The binder covers a patch on a MerR family DNA-binding transcriptional regulator from Succinivibrionaceae. The patch comprises a pair of short strands joined by a glycine-rich loop, a stretch near the N-terminus, and neighbouring helices.

Target sequence: MNKIISIGQAAKLLGVHVQTIRNWEKSGKLKPDSISPGGTRRYNLEHILQLSGKEIPVQSDNRYTVA

Starting binder, an 81-residue helical minibinder: PSDDEKYDALLDRTDEAFAMVEKASPSELRRVLRIARRVFREIRDAMIRLDLSEDQKDDLAGEFGALARIIRELRREIAAQ

Computed backbone of the complex, before any changes:
């Protein structure tokens, strides 16, 4: 069962501000899974969790220090 | 619940209201109208009373406008019965 979450929930899970997620949409790095009739972005929880593993630079790039 | 939790729950109720409108049979229009109007008021109240981010407010304003349009359409359909 894929859960759909808000941009605020996505930001919390990724450890970023909501504006960062909005900037990623503009640059094409992240697209919402759906947009409501009123324009609210909705995200798939598993997709956001996969991104959090890639989008946390210290943890994704810490092969050199904390491996 | 926190204001973020109230906001998230309101979005879920809003999504449910849109789904109900989409699926509504003619016999359900009045019930769905009452639900849409309740969510509409909840959004208005949330924008006034909750401590929301600018992005949360922008989202609610969009949903508010979409619900206003849907409420007008439901009223027209009911009047045509």
């Amino acid at each position: 069962m894929n859960k759909i979450i808000s941009i605020g929930q996505a930001a919390k899970l990724l450890g970023v501000h909501v504006q960062t997620i909005r900037n990623w949409e503009k640059s094409g790095k992240l697209k919402p899974d759906s947009i409501s009739p009123g324009g609210t972005r909705r995200y798939n929880l598993e997709h956001i969790l996969q991104l959090s593993g890639k989008e946390i630079p210290v943890q994704s790039d810490n092969r050199y220090t904390v491996a | 619940p926190s204001d973020d939790e109230k906001y998230d729950a309101l979005l879920d109720r809003t999504d449910e209201a849109f789904a109900m409108v989409e699926k509504a049979s003619p016999s359900e229009l009045r019930r769905v109208l009452r639900i849409a109007r309740r969510v509409f008021r909840e959004i208005r109240d949330a924008m006034i009373r909750l401590d929301l981010s600018e992005d949360q407010k922008d989202d609610l304003a969009g949903e508010f406008g979409a619900l206003a349009r849907i409420i007008r359409e439901l009223r027209r359909e009911i009047a045509a019965q």

The binder meets this surface with its first and third helices. All structures and outcomes here are computational predictions, and none has been tested by experiment. Each step makes substitutions in the parent, the best design so far. Substituted residues always belong to the binder.

## Step 1: Positions 8 and 59

Asp8 to Glu and Asp59 to Glu each lengthen an acidic side chain. Asp8 grazes the target's Ser6 and Gln9, and Asp59 rests against its Thr40. The variant is expected to be a weaker binder and cannot be placed reliably on the target. Preserving charge is evidently not enough, though either substitution could be responsible.

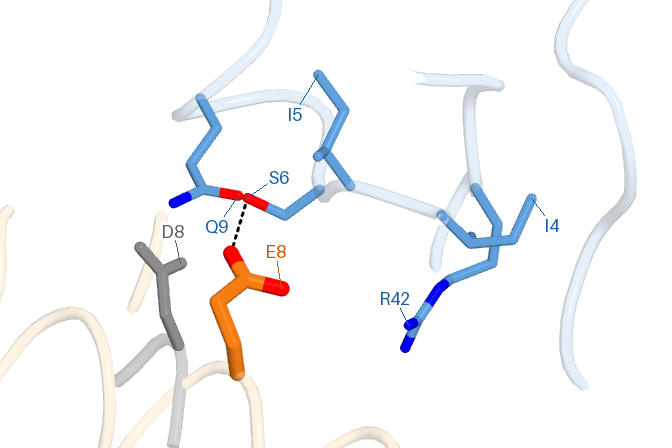
Asp8 to Glu, with the old side chain in gray, the new in orange, and target residues including Ser6, Gln9 and Arg42 in blue. Here and below, any dashes link polar atoms that lie close in one sampled model; some don't hold up in repeat predictions, and the text doesn't count them.

## Step 2: Positions 18 and 57

Phe18 to Tyr alters a ring lying against the target's Pro37, while Lys57 to Arg alters a residue with no lasting target contact. The modelled interface improves greatly, and this design becomes the parent. Tyr18 still lies on Pro37, and Arg57 makes no persistent contact. Aromatic rings pair well with proline, so tyrosine may refine that fit, but the two effects cannot be separated.

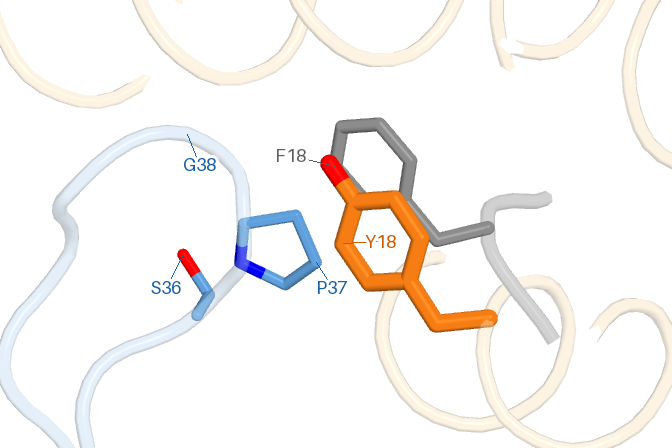
Phe18 to Tyr beside the target's Ser36, Pro37 and Gly38.

## Step 3: Positions 18, 63 and 69

Tyr18 to Trp, Glu63 to Phe and Arg69 to Glu all face the target's loop. Tyr18 covers Pro37, and Arg69 brushes it. Glu63 hydrogen-bonds to the target's Ser36 and Thr40 and to the backbone from Gly38 through Thr40. The result is a large predicted loss, with no dependable binding mode. Phenylalanine cannot make those hydrogen bonds, though the other substitutions may also contribute.

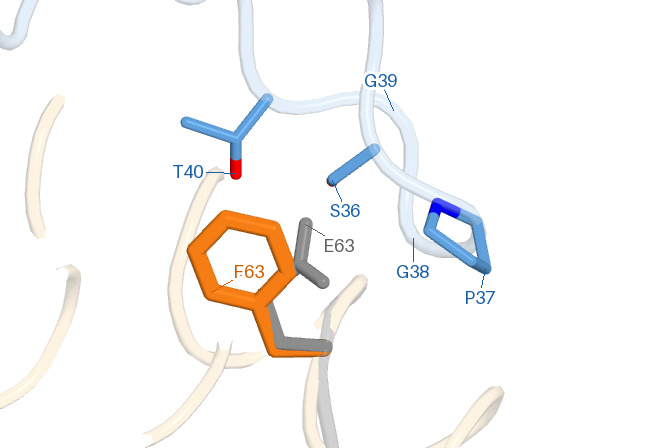
Glu63 to Phe, overlaid on the parent's pose beside target residues Ser36 to Thr40.

## Step 4: Positions 18, 62 and 63

Tyr18 to Ile removes the ring on the target's Pro37, Gly62 to Val adds bulk just at its Gly38, and Glu63 to Ser shortens the residue bonded to its loop. The modelled interaction gets much weaker, and the binder's placement is uncertain. Serine may be too short to reach the loop, and valine may crowd it.

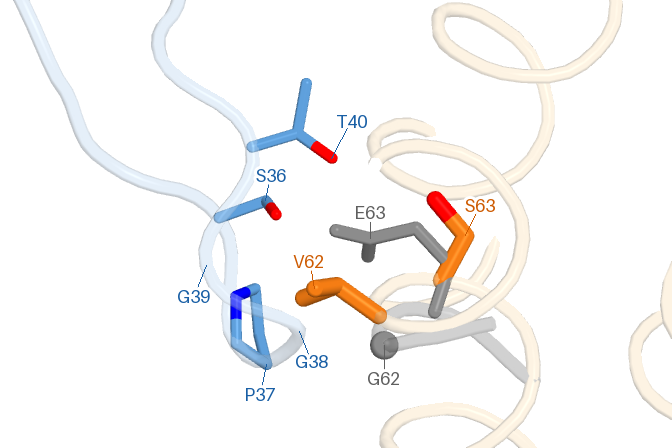
Glu63 to Ser and Gly62 to Val, overlaid on the parent's pose near the target's Ser36 to Thr40.

## Step 5: Position 21

Val21 to Ala trims a first-helix residue that has no regular contact with the target. The predicted effect is strongly negative. Ala21 has no such contact either, so the interface offers no direct explanation. Valine may support the packing of the binder's own helices.

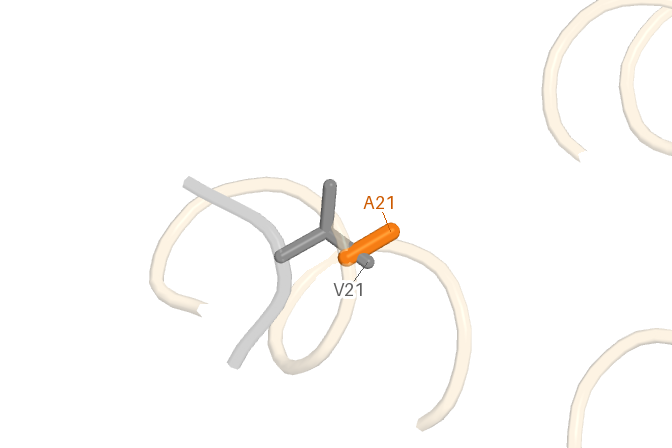
Val21 to Ala, with no target residue near enough to draw.

## Step 6: Position 15

Asp15 to Phe replaces an acid that forms a salt bridge with the target's Arg42. The modelled interface deteriorates. Phe15 lies against the target's Ser36, Thr40 and Arg42, but the binder's Asp12 loses its own salt bridge to Arg42, and Leu11 loses its packing on Thr40 and Arg42. The ring's new contacts apparently cannot repay the disruption around the arginine.

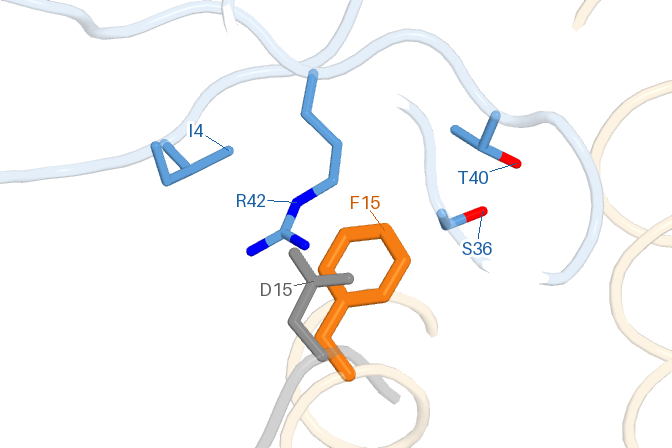
Asp15 to Phe among the target's Ile4, Ser36, Thr40 and Arg42.

## Step 7: Positions 11 and 63

Leu11 to Ile reshapes the side chain nestled against the target's Thr40 and Arg42, and Glu63 to Arg reverses the charge at its loop. This variant is expected to be a far weaker binder, with no reliable docked arrangement. Arginine donates hydrogen bonds where glutamate accepts them, a likely mismatch for backbone NH groups. Isoleucine's branching may also fit less well.

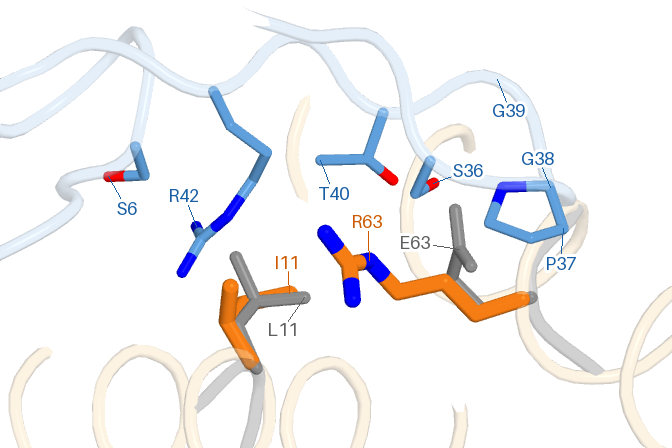
Glu63 to Arg and Leu11 to Ile, overlaid on the parent's pose near the target's Ser36 to Thr40 and Arg42.

## Step 8: Positions 8, 15 and 63

The substitutions are Asp8 to Ser, Asp15 to Glu and Glu63 to Gln. In the parent, Asp8 hydrogen-bonds to the target's Ser6 and Gln9, Asp15 pairs with its Arg42, and Glu63 holds its loop. A large predicted loss follows, leaving the complex poorly defined. Each substitution is modest, but together they perturb three polar sites whose bonds probably depend on exact reach and charge.

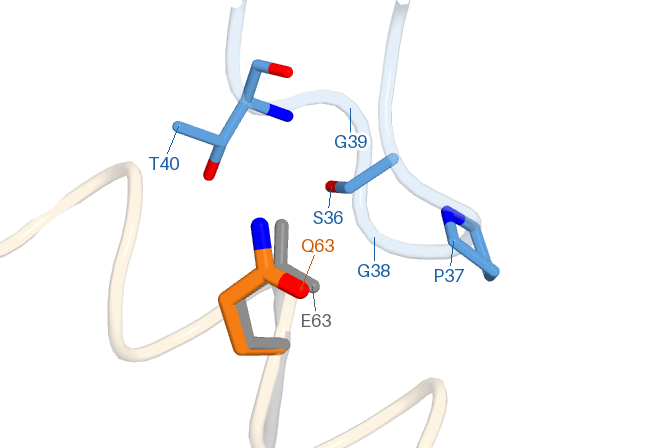
Glu63 to Gln, overlaid on the parent's pose beside the target's Ser36 to Thr40.

## Step 9: Positions 11, 15 and 63

Leu11 to Thr, Asp15 to Gln and Glu63 to His change the residues that respectively pack on the target's Thr40 and Arg42, pair with Arg42, and bond to its loop. The modelled interface deteriorates sharply, and no trustworthy pose emerges. Losing two carboxylates along with nonpolar surface is a plausible cause.

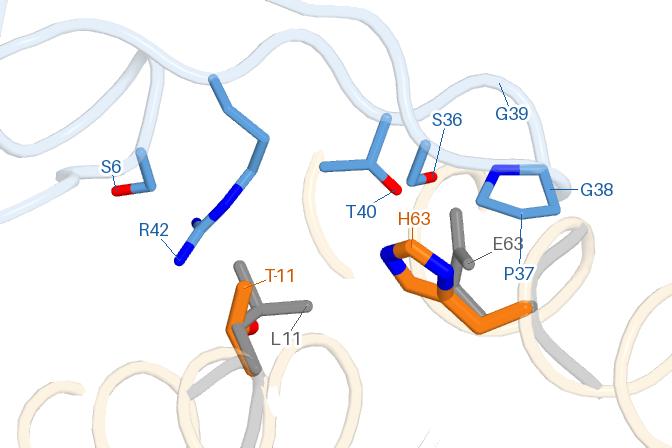
Glu63 to His and Leu11 to Thr, overlaid on the parent's pose near the target's Ser36 to Thr40 and Arg42.

## Step 10: Positions 11, 17 and 37

Leu11 to Ser comes with Ala17 to Val and Arg37 to Glu. Of the old residues, only Leu11 steadily touches the target, at Thr40 and Arg42. The modelled interaction gets much weaker, and the binder finds no clear placement. Serine probably leaves a gap where leucine packed, although the other substitutions could disturb the binder's fold.

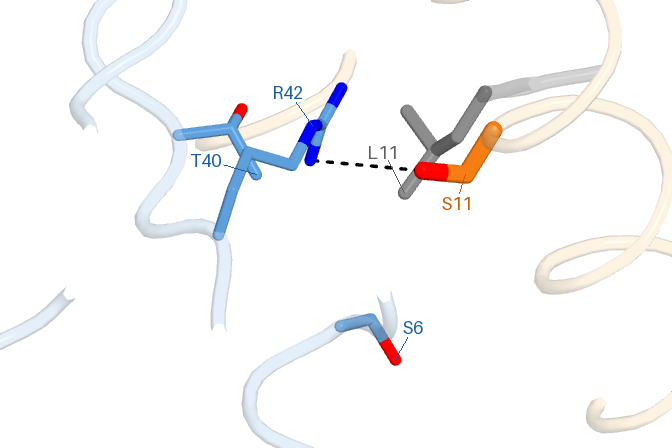
Leu11 to Ser near the target's Ser6, Thr40 and Arg42.

## Step 11: Positions 7 and 59

Tyr7 to Glu changes a residue that skims the target's Ser6, and Asp59 to Phe changes one resting on its Thr40. The predicted effect is heavily negative, with no convincing pose. As in step 1, a larger residue at 59 accompanies the loss. Space there may be tight, but neither step isolates that position.

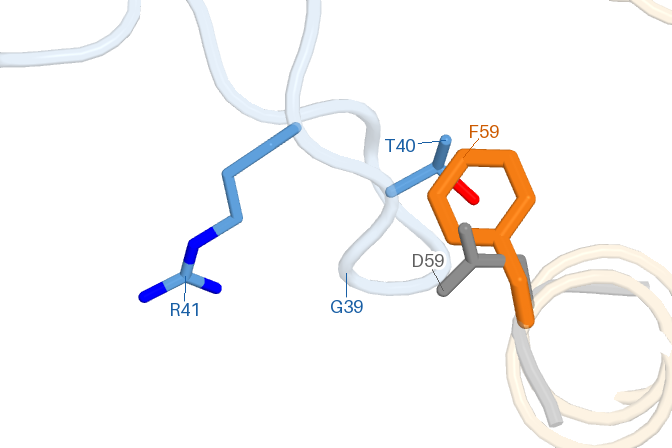
Asp59 to Phe, overlaid on the parent's pose beside the target's Gly39, Thr40 and Arg41.

## Step 12: Position 16

Glu16 to Ala removes a first-helix charge with no lasting target contact. This brings a predicted gain, and the variant becomes the parent. Ala16 makes no steady contact either, so the benefit is presumably indirect. Alanine favors helices, and the substitution may also ease repulsion from the binder's nearby Asp12 and Asp15.

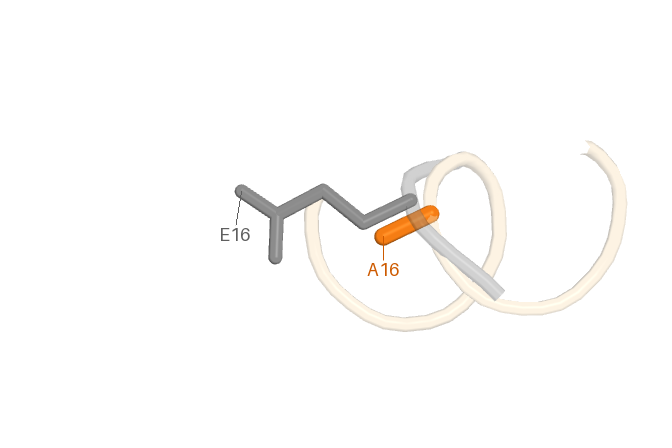
Glu16 to Ala, with no target residue within drawing range.

## Step 13: Positions 7, 8 and 22

Tyr7 to His, Asp8 to Glu and Glu22 to Arg all lie in the first helix. In this parent, only Asp8 consistently engages the target, hydrogen-bonding to Ser6 and Gln9. The modelled interface improves, and all three substitutions are carried forward.

Glu8 bonds to both the side chain and backbone of the target's Ser6 and packs on Gln9. His7 grazes Ser6, while the binder's Arg22 has no steady partner. Elsewhere, Asp59 gains a backbone hydrogen bond with the target's Thr40, and Glu63 loses its bond to Gly39. Asp55 trades a salt bridge with the target's Arg22 for packing on Val18.

Glutamate's reach may help, but it also appeared in step 1, so its value may depend on the accompanying substitutions.

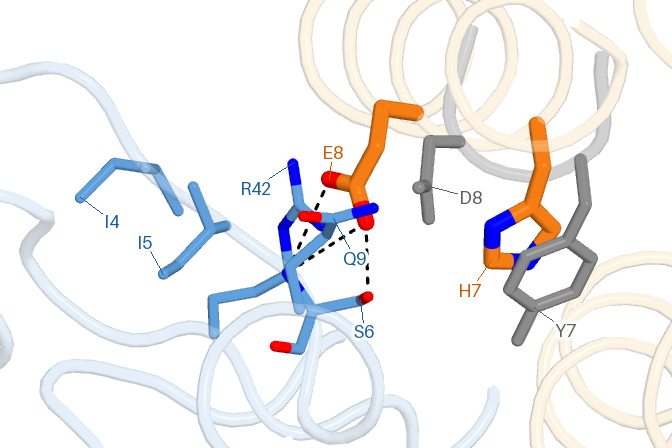
Asp8 to Glu and Tyr7 to His near the target's Ile4, Ile5, Ser6, Gln9 and Arg42.

## Step 14: Position 18

Tyr18 to Trp, now on its own, enlarges the ring on the target's Pro37. The variant is expected to be a much weaker binder and has no well-defined pose. Since phenylalanine and tyrosine both fit here, the double ring is probably too bulky or the wrong shape. This substitution alone might have been enough to cause the loss in step 3.

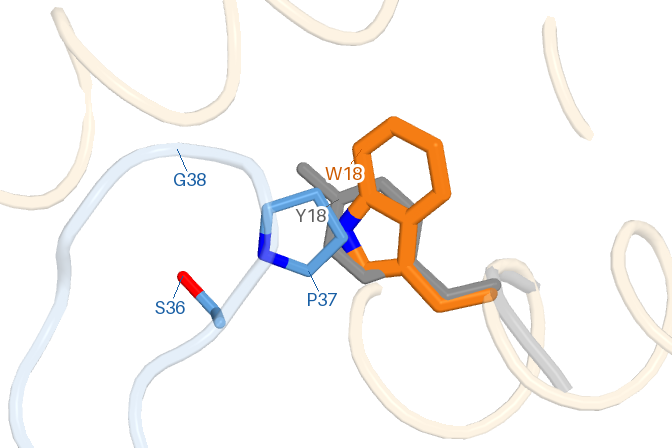
Tyr18 to Trp, overlaid on the parent's pose beside the target's Ser36, Pro37 and Gly38.

## Step 15: Positions 21 and 67

Val21 to Ala is paired with Leu67 to Met, and neither old residue keeps contact with the target. The modelled interaction gets weaker. The new residues form no steady contacts, but Asp59 loses its backbone hydrogen bond with the target's Thr40. As in step 5, altered packing within the binder may be passed on to the interface.

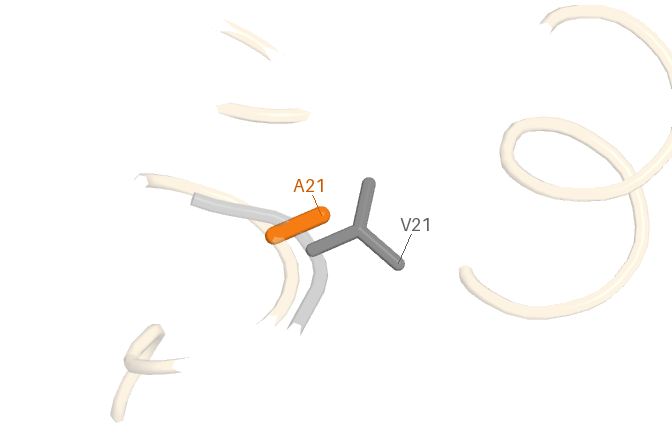
Val21 to Ala, with no target residue close enough to appear.

## Step 16: Positions 51 and 55

Asp51 to Val changes a loop residue with no persistent target contact, and Asp55 to Ala changes one lying against the target's Val18. Predicted binding is essentially unchanged, and the parent is retained. Ala55 still touches Val18, suggesting that this nonpolar contact needs no carboxylate.

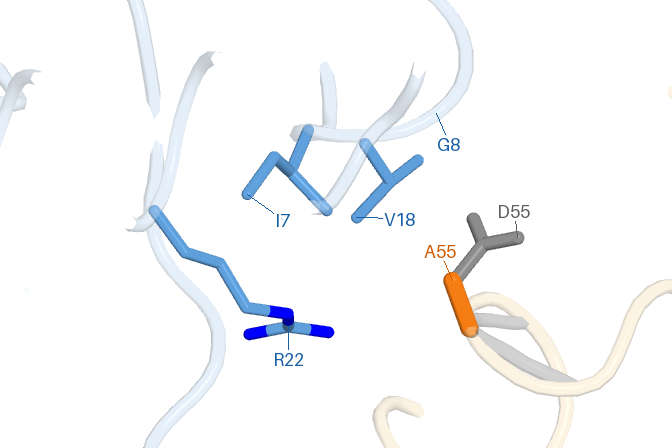
Asp55 to Ala near the target's Ile7, Gly8, Val18 and Arg22.

## Step 17: Position 63

Glu63 to Gly removes the side chain that hydrogen-bonds to the target's Ser36 and Thr40 and to the backbone of Gly38 and Thr40. The predicted loss is large, and the binder can no longer be positioned with confidence. Glycine may also loosen the helix, but missing carboxylate bonds would account for the losses seen with every replacement at this position.

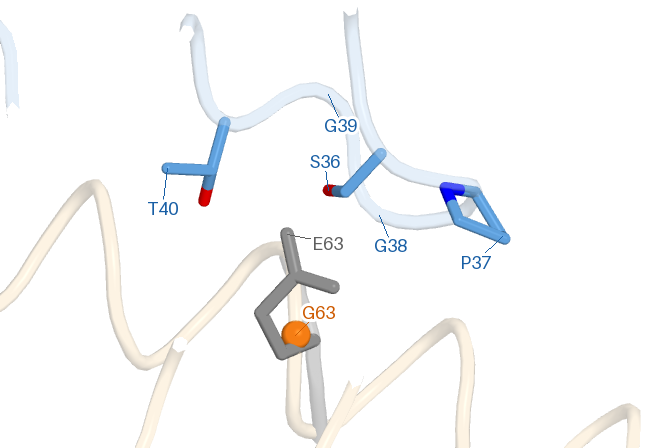
Glu63 to Gly, overlaid on the parent's pose beside the target's Ser36 to Thr40.

## What this target wants

The best design comes from step 13 and carries Tyr7 to His, Asp8 to Glu, Glu16 to Ala, Phe18 to Tyr, Glu22 to Arg and Lys57 to Arg. Its interface is modelled with confidence, and it is expected to be a much stronger binder than the starting design.

Final sequence: PSDDEKHEALLDRTDAAYAMVRKASPSELRRVLRIARRVFREIRDAMIRLDLSEDQRDDLAGEFGALARIIRELRREIAAQ

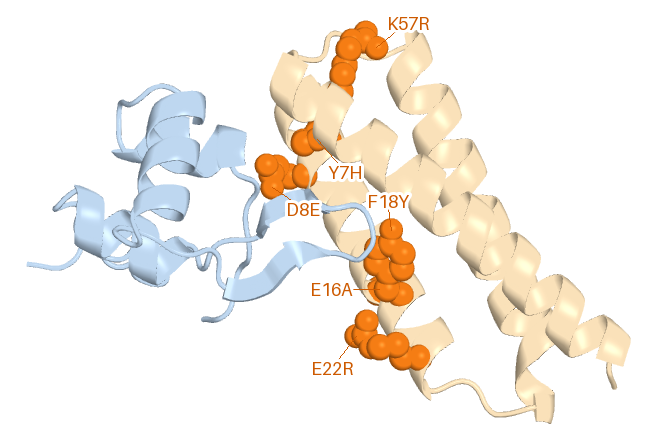
The final complex, with the target pale blue, the binder pale orange, and side chains that differ from the start as orange spheres.

The predictions favor a binder that grips the target's loop with Glu63 and covers its Pro37 with a single aromatic ring at 18, tyrosine in the best design, alongside Ala66. They favor Asp12 and Asp15 facing the target's Arg42, with Leu11 packed against Thr40 and Arg42. A compact Asp59 suits the target's Thr40, and an acid at 8 suits Ser6 and Gln9, although the evidence for positions 8, 11 and 59 comes from combined substitutions. Position 55 appears more tolerant.

Away from the interface, the predictions favor alanine at 16 and valine at 21. They argue against tryptophan at 18, phenylalanine at 15, trimming Val21, and giving up the carboxylate at 63.